Biochemist: A methionine sits on a loop of our target, an N-acetyltransferase from an unclassified Marinobacterium, with several of the minibinder's side chains gathered around it.

The target sequence is MMYVDFEKTCFRQVISLFNETFTASEGETEGKVVADLVEQLLSLPVDEKVICFCAKEDESILAAVLFTQLTYSDDLVGWLLSPLAVTPSRQGEGIGQQLLRHAISKLSDRHESFLVTYGDPSFYSKVGFRAVEETRLPAPYKLSMPIGWLALPLSDSEIPTSQEVPSCVAPFRNPEIW

The starting binder is MLTREEKQEIIEELYQEFKELVEKKGGLFAKFILAQMYREMRKSIDDPEEFEKNLSFARAKIEYLKQ

Modelled complex:
Amino acid sequence: MMYVDFEKTCFRQVISLFNETFTASEGETEGKVVADLVEQLLSLPVDEKVICFCAKEDESILAAVLFTQLTYSDDLVGWLLSPLAVTPSRQGEGIGQQLLRHAISKLSDRHESFLVTYGDPSFYSKVGFRAVEETRLPAPYKLSMPIGWLALPLSDSEIPTSQEVPSCVAPFRNPEIW
Amino acid sequence: MLTREEKQEIIEELYQEFKELVEKKGGLFAKFILAQMYREMRKSIDDPEEFEKNLSFARAKIEYLKQ
């Protein structure tokens, strides 16, 4: 297993991975919605607002995770971890956790400040994410399940506090997904 | 002590209850949380401590959505 940066040659394979993974768990409608979201994220202009890491075995992409910027102010920028997919036949093998540990290490090496995600606390706590209140660190929109709002500081700093609603990349600017 | 079959039945009941609540209140990300929760509970079925931890967490999520 190799953990690598996304390469444009894997564009279709990554989109297919997300379609298949979320179709298996949610059904075809949701699989297509997630695949369309990932296609939009990976098609954004090259300007360092989107990062994708992959888990690769031979020529197969078995897992992928995307990070996009959340901008609270000029001096407070974090990264939203979303989405994450692991191919259904390889789930339960720890690939998702290992991919996240790789991503966290790479983002820490870049001196990024903190990560956030909107996900299952029982899963993401295994790689160090902890609950954060919306009043301390706002989400882009009101959350339907605030218990899933999680943060991870990437330095010796604490999880930051902000009064500002952050800006996110355009594909996430839909209140109905939050 | 719960049997494996009883644990599977509990997982399916919670999944259906959560799915109904997410359909009424949740967005796309809430569906992702549901999918991951279901997967984590199924993976932990043979680990009693991890299963109980995941079960407790799932029930807490359901309670938030009911309020």
């Amino acid at each position: 297993m190799m953990y690598v940066d996304f390469e444009k040659t894997c564009f279709r394979q990554v989109i297919s991975l997300f379609n298949e993974t979320f179709t298996a768990s949610e059904g075809e409608t949701e699989g297509k919605v997630v695949a369309d979201l990932v296609e939009q994220l990976l098609s954004l202009p090259v300007d360092e607002k989107v990062i994708c890491f992959c888990a690769k075995e031979d020529e197969s992409i078995l897992a992928a995770v995307l990070f996009t910027q959340l901008t609270y102010s000029d001096d407070l920028v974090g990264w939203l971890l979303s989405p994450l997919a692991v191919t259904p036949s390889r789930q339960g093998e720890g690939i998702g956790q290992q991919l996240l540990r790789h991503a966290i290490s790479k983002l820490s090496d870049r001196h990024e400040s903190f990560l956030v995600t909107y996900g299952d606390p029982s899963f993401y706590s295994k790689v160090g994410f902890r609950a954060v209140e919306e009043t301390r660190l706002p989400a882009p929109y009101k959350l339907s399940m605030p218990i899933g709002w999680l943060a991870l500081p990437l330095s010796d700093s604490e999880i930051p506090t902000s009064q500002e609603v952050p800006s996110c990349v355009a594909p996430f600017r839909n209140p109905e997904i939050w | 002590m719960l049997t494996r079959e009883e644990k599977q039945e509990i997982i399916e009941e919670l999944y259906q209850e959560f799915k109904e609540l997410v359909e009424k209140k949740g967005g796309l990300f809430a569906k992702f949380i549901l999918a991951q929760m279901y997967r984590e509970m199924r993976k932990s079925i043979d680990d009693p401590e991890e299963f109980e931890k995941n079960l407790s967490f799932a029930r807490a999520k359901i309670e938030y959505l009911k309020q």

Structural biologist: That is the target's M145. The binder's second helix runs across the site, with the first and third alongside. All these structures and binding effects are computed, and only experiments could confirm them.

Biochemist: In what direction, if any, would the binder mutation L55V move predicted binding?

Structural biologist: It stays about level. Neither side chain at this third-helix position keeps contact with the target. We keep the parent sequence, our best so far.

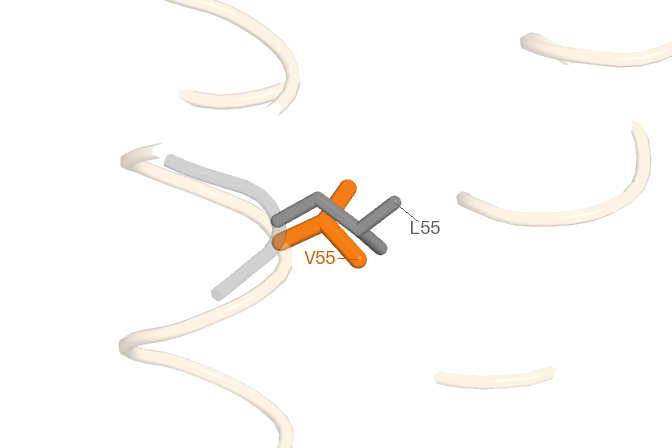
L55V, with no target residue near enough to draw; close-ups show old side chains in gray, new ones in orange and target residues in blue. Only one of the repeated predictions is pictured each time, with dashes for its possible hydrogen bonds; the text follows the consensus of the predictions, so the two can differ.

Biochemist: Is F18D likely to harm binding?

Structural biologist: No, a large benefit is predicted, and this becomes the parent sequence. On the first helix, F18 touches the target's M145, while aspartate makes no lasting contact. The binder's M37 gains contact with the target's D120, but K61 loses its salt bridge there. These contacts don't explain the gain.

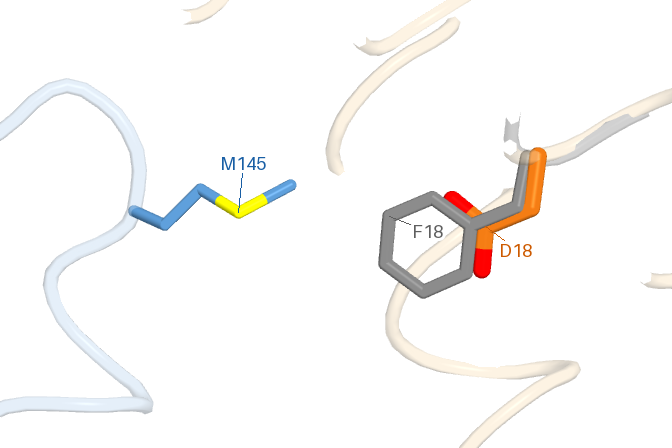
F18D beside the target's M145.

Biochemist: With F32K/N54D/F57Y, would the binder hold on more firmly?

Structural biologist: No, less firmly in the model, so the parent sequence stands. D54 hydrogen-bonds to the target's S122, and Y57 trades I147 for S122. On the second helix, K32 retains the target's F22 and V34 but loses P83. A charge in that greasy patch may be costly, though it isn't tested alone.

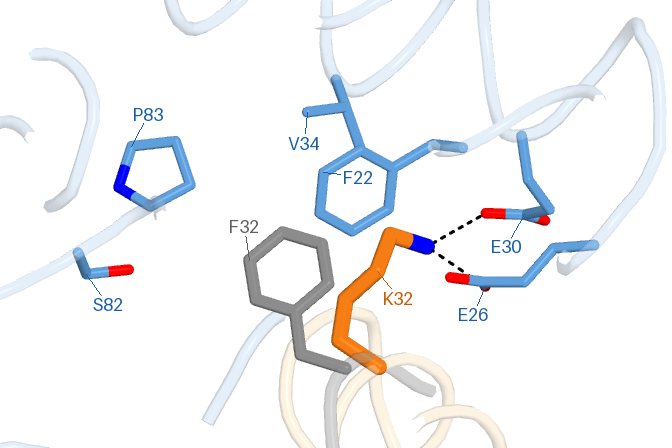
F32K with the target's F22, E26, E30, V34 and P83.

Biochemist: So if I introduce K61F, does binding go down?

Structural biologist: No, the prediction holds steady, and we leave it out. Lysine's hydrocarbon stem already lies against the target's M145 and I147, and the ring takes over those contacts.

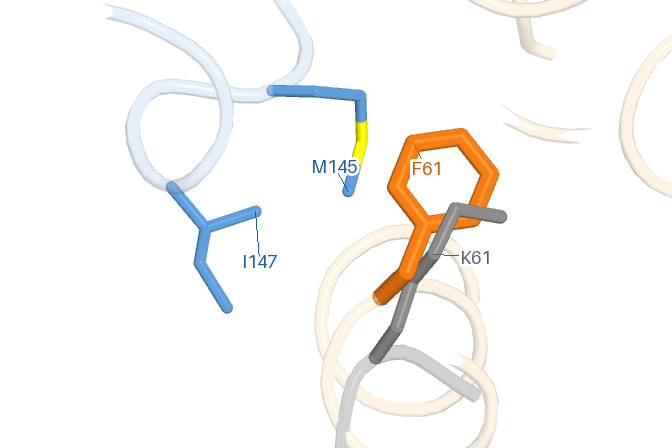
K61F with the target's M145 and I147.

Biochemist: Is binding better after Y64Q, or not?

Structural biologist: It's predicted to be far worse, so we drop it. Near the third helix's end, tyrosine touches the target's P146. Glutamine keeps that, reaches I147 and hydrogen-bonds to its backbone. Elsewhere, the binder's F32 loses the target's P83, but the contacts offer no clear cause.

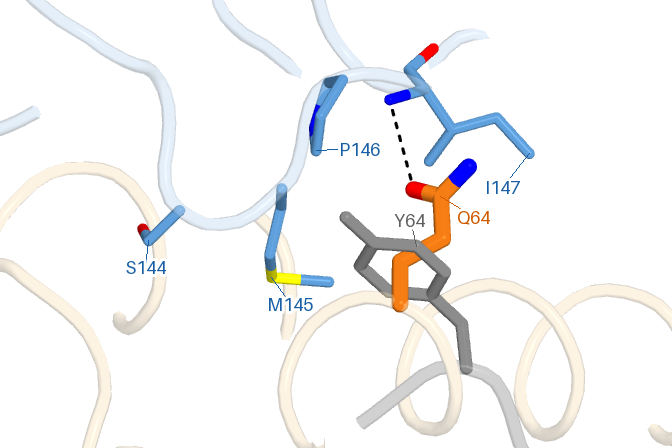
Y64Q with the target's S144, M145, P146 and I147.

Biochemist: Which way would F57Y/A60Q/K61F move binding?

Structural biologist: Upward, by prediction, giving a new parent sequence. Y57 adds the target's S122 to P121 and I147, Q60 reaches I147 where alanine didn't, and F61 keeps M145 while leaving I147. Fuller coverage by the third helix may help, but no single mutation earns the credit.

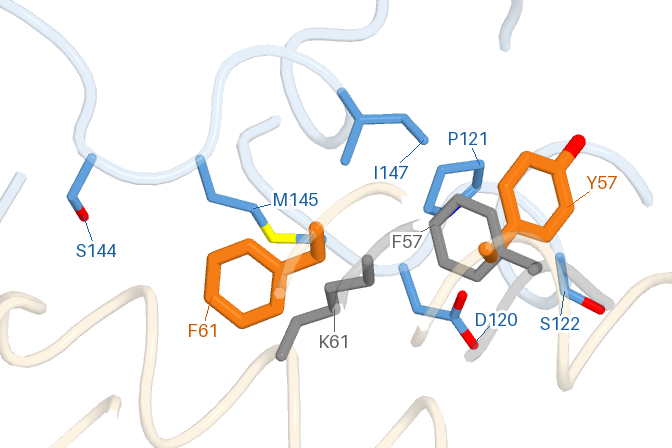
F57Y/K61F with the target's P121, S122, M145 and I147.

Biochemist: Is K31R/E40R likely to be harmful?

Structural biologist: No, likely neutral, and the parent sequence stays. R31 preserves the salt bridge to the target's E30. R40 still touches the target's F123, but replaces a salt bridge to K126 with neighboring positive charges. New backbone hydrogen bonds from the binder's G27 and L28 may compensate.

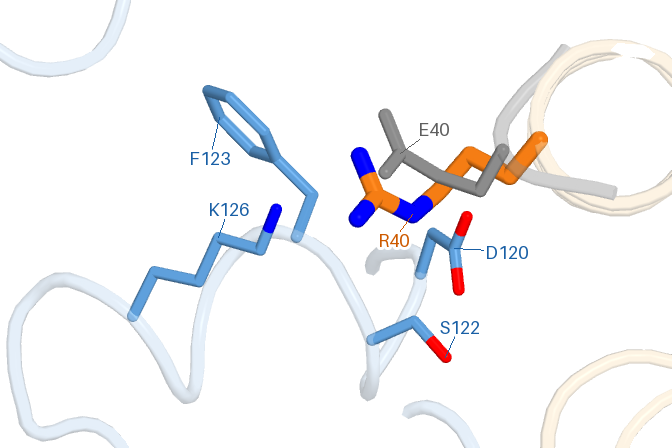
E40R with the target's D120, S122, F123 and K126.

Biochemist: Would F29I/E40D give a firmer hold?

Structural biologist: About the same predicted hold, so neither is kept. I29 loses the target's F172 and W178 but retains Y118, I177 and the backbone hydrogen bond to I177. The shorter D40 loses F123 and K126 and sits near the target's negative D120. Those same backbone bonds appear again, perhaps offsetting the losses.

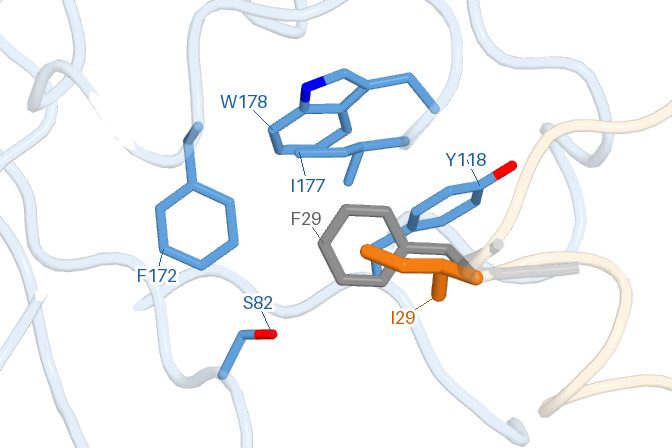
F29I with the target's Y118, F172, I177 and W178.

Biochemist: If I introduce E23K/L28M/Y57Q, does binding drop?

Structural biologist: No, computed binding holds steady, as does the parent sequence. K23 removes a like-charge pairing with the target's E30. M28 trades V33 for L37 while holding I177. Q57 gives up I147 but hydrogen-bonds to D120 and S122, so gains and losses may balance.

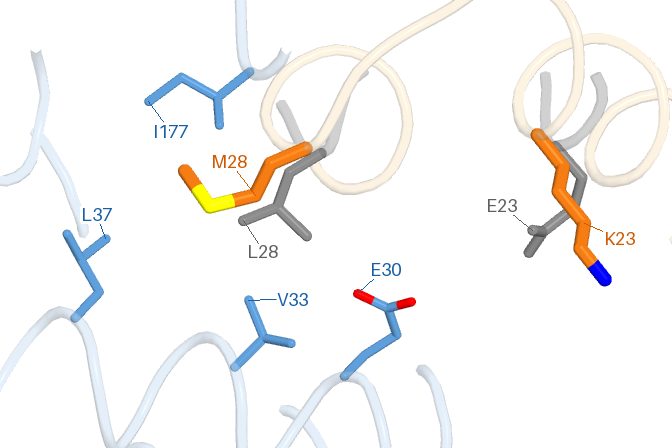
L28M/E23K with the target's E30, V33, L37 and I177.

Biochemist: Is binding better after F32Y?

Structural biologist: Essentially unchanged in the model, so F32 stays. The ring still meets the target's F22, E26 and V34, and tyrosine adds hydrogen bonds to E30. Such bonds may merely replace ones made with water.

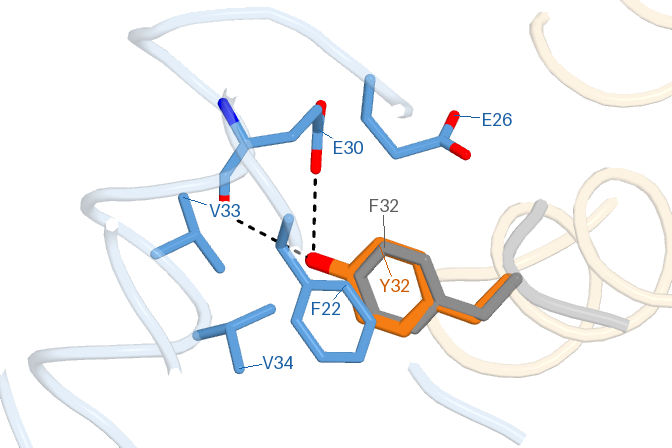
F32Y with the target's F22, E26, E30 and V34.

Biochemist: In what direction would E50V move binding?

Structural biologist: Neither way, by prediction, and we keep E50. This third-helix glutamate only grazes the target's S122 and K126, so there seems little to lose when valine falls out of reach.

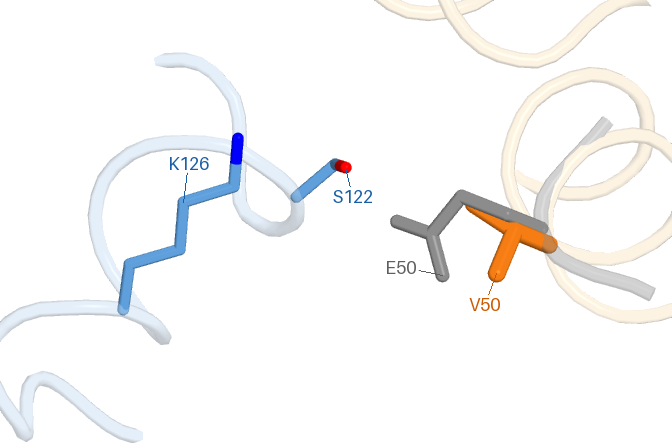
E50V with the target's S122 and K126.

Biochemist: Is M37V/E40G/L65A likely to hurt?

Structural biologist: Yes, it's predicted to, and we discard it. Every side chain shrinks. V37 keeps the target's D120 but loses M145, G40 abandons F123 and K126, and A65 leaves S144 and just brushes M145. Thinner packing could be responsible, as could glycine loosening the second helix.

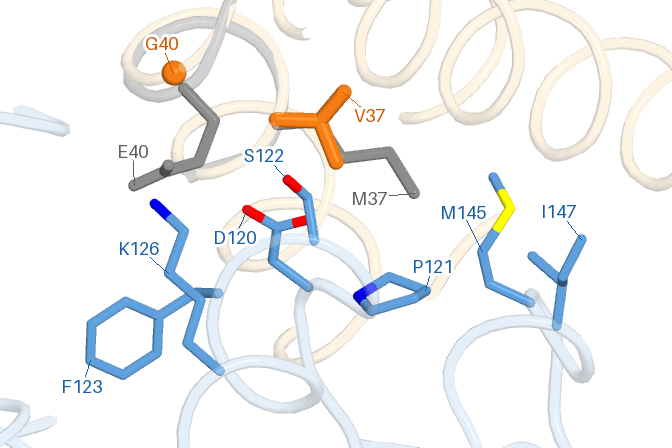
M37V/E40G with the target's D120, F123, K126 and M145.

Biochemist: Would the binder hold more firmly with A35P/Y64Q?

Structural biologist: Yes, more firmly in the prediction, and this becomes the parent sequence. Alanine skims the target's E26, whereas P35 rests against S25. Q64 leaves the target's S144, spans M145, P146 and I147, and again bonds to the I147 backbone. Y64Q alone fares badly in the earlier parent sequence, so its effect apparently depends on the proline, the altered third helix, or both.

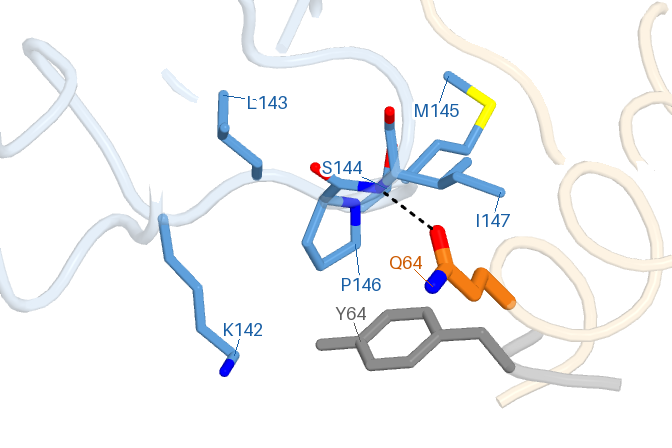
Y64Q along the target's loop and helix from K142 to I147.

Biochemist: So if I introduce I33M/P35I, does binding go down?

Structural biologist: No, predicted binding holds, and neither is adopted. M33 keeps the target's Y118 and G119 and extends to M145 and G148. I35 exchanges S25 for F22 and E26. The wider contact brings no evident net benefit.

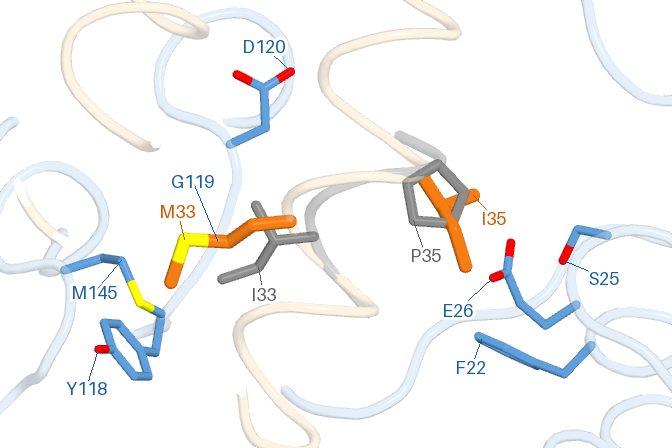
I33M/P35I with the target's F22, S25, E26, Y118, G119 and M145.

Biochemist: Is binding better after D18F/K43L, or not?

Structural biologist: Better, yes, as modelled, and both are kept. F18 restores contact with the target's M145. L43 removes a positive charge near the target's K126 and settles against G92. Relieving that repulsion may help, but the mutations aren't separated, and the earlier gain from F18D argues against assuming the ring is responsible.

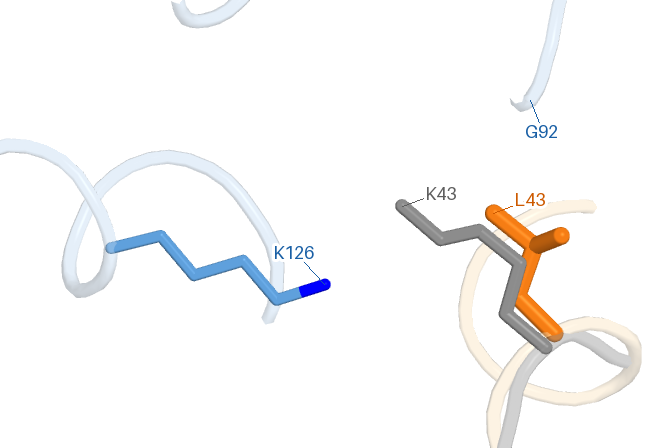
K43L with the target's G92 and K126.

Biochemist: Which design comes out best overall?

Structural biologist: That last mutant, with a confidently modelled interface and far better predicted binding than the start. It carries A35P/K43L/F57Y/A60Q/K61F/Y64Q, with F18 restored.

Its sequence is MLTREEKQEIIEELYQEFKELVEKKGGLFAKFILPQMYREMRLSIDDPEEFEKNLSYARQFIEQLKQ

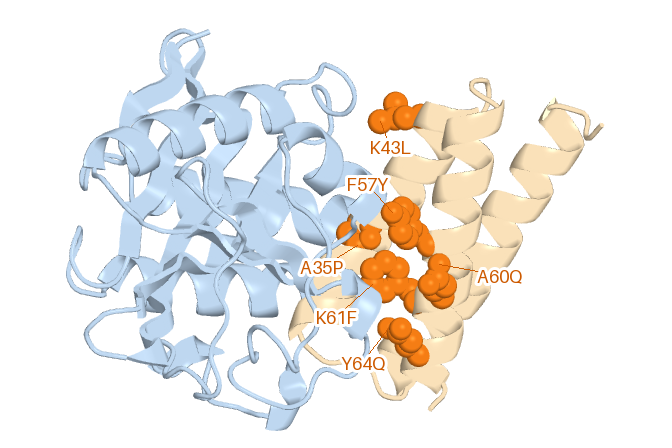
The final complex, with the target pale blue, the binder pale orange and side chains that differ from the start as orange spheres.

Biochemist: What does this target want from a binder?

Structural biologist: The predictions favor a hydrophobic second helix. Binder positions 28 and 29 make backbone hydrogen bonds with the target's I177, and some variation in their nonpolar side chains is tolerated. Position 32 suits an aromatic ring against the target's F22 and V34. On the third helix, Y57, Q60, F61 and Q64 cover the target's P121 and M145 to I147 with rings and amides. At the edges, the best design has uncharged L43 and salt bridges from K31 and E40, though the latter bridge seems dispensable.

The predictions caution against lysine at 32 and against shrinking 37, 40 and 65 together, although both warnings come from combined mutations. Extra hydrogen bonds don't reliably help, and choices at 18 and 64 need judging in the context of the whole binder.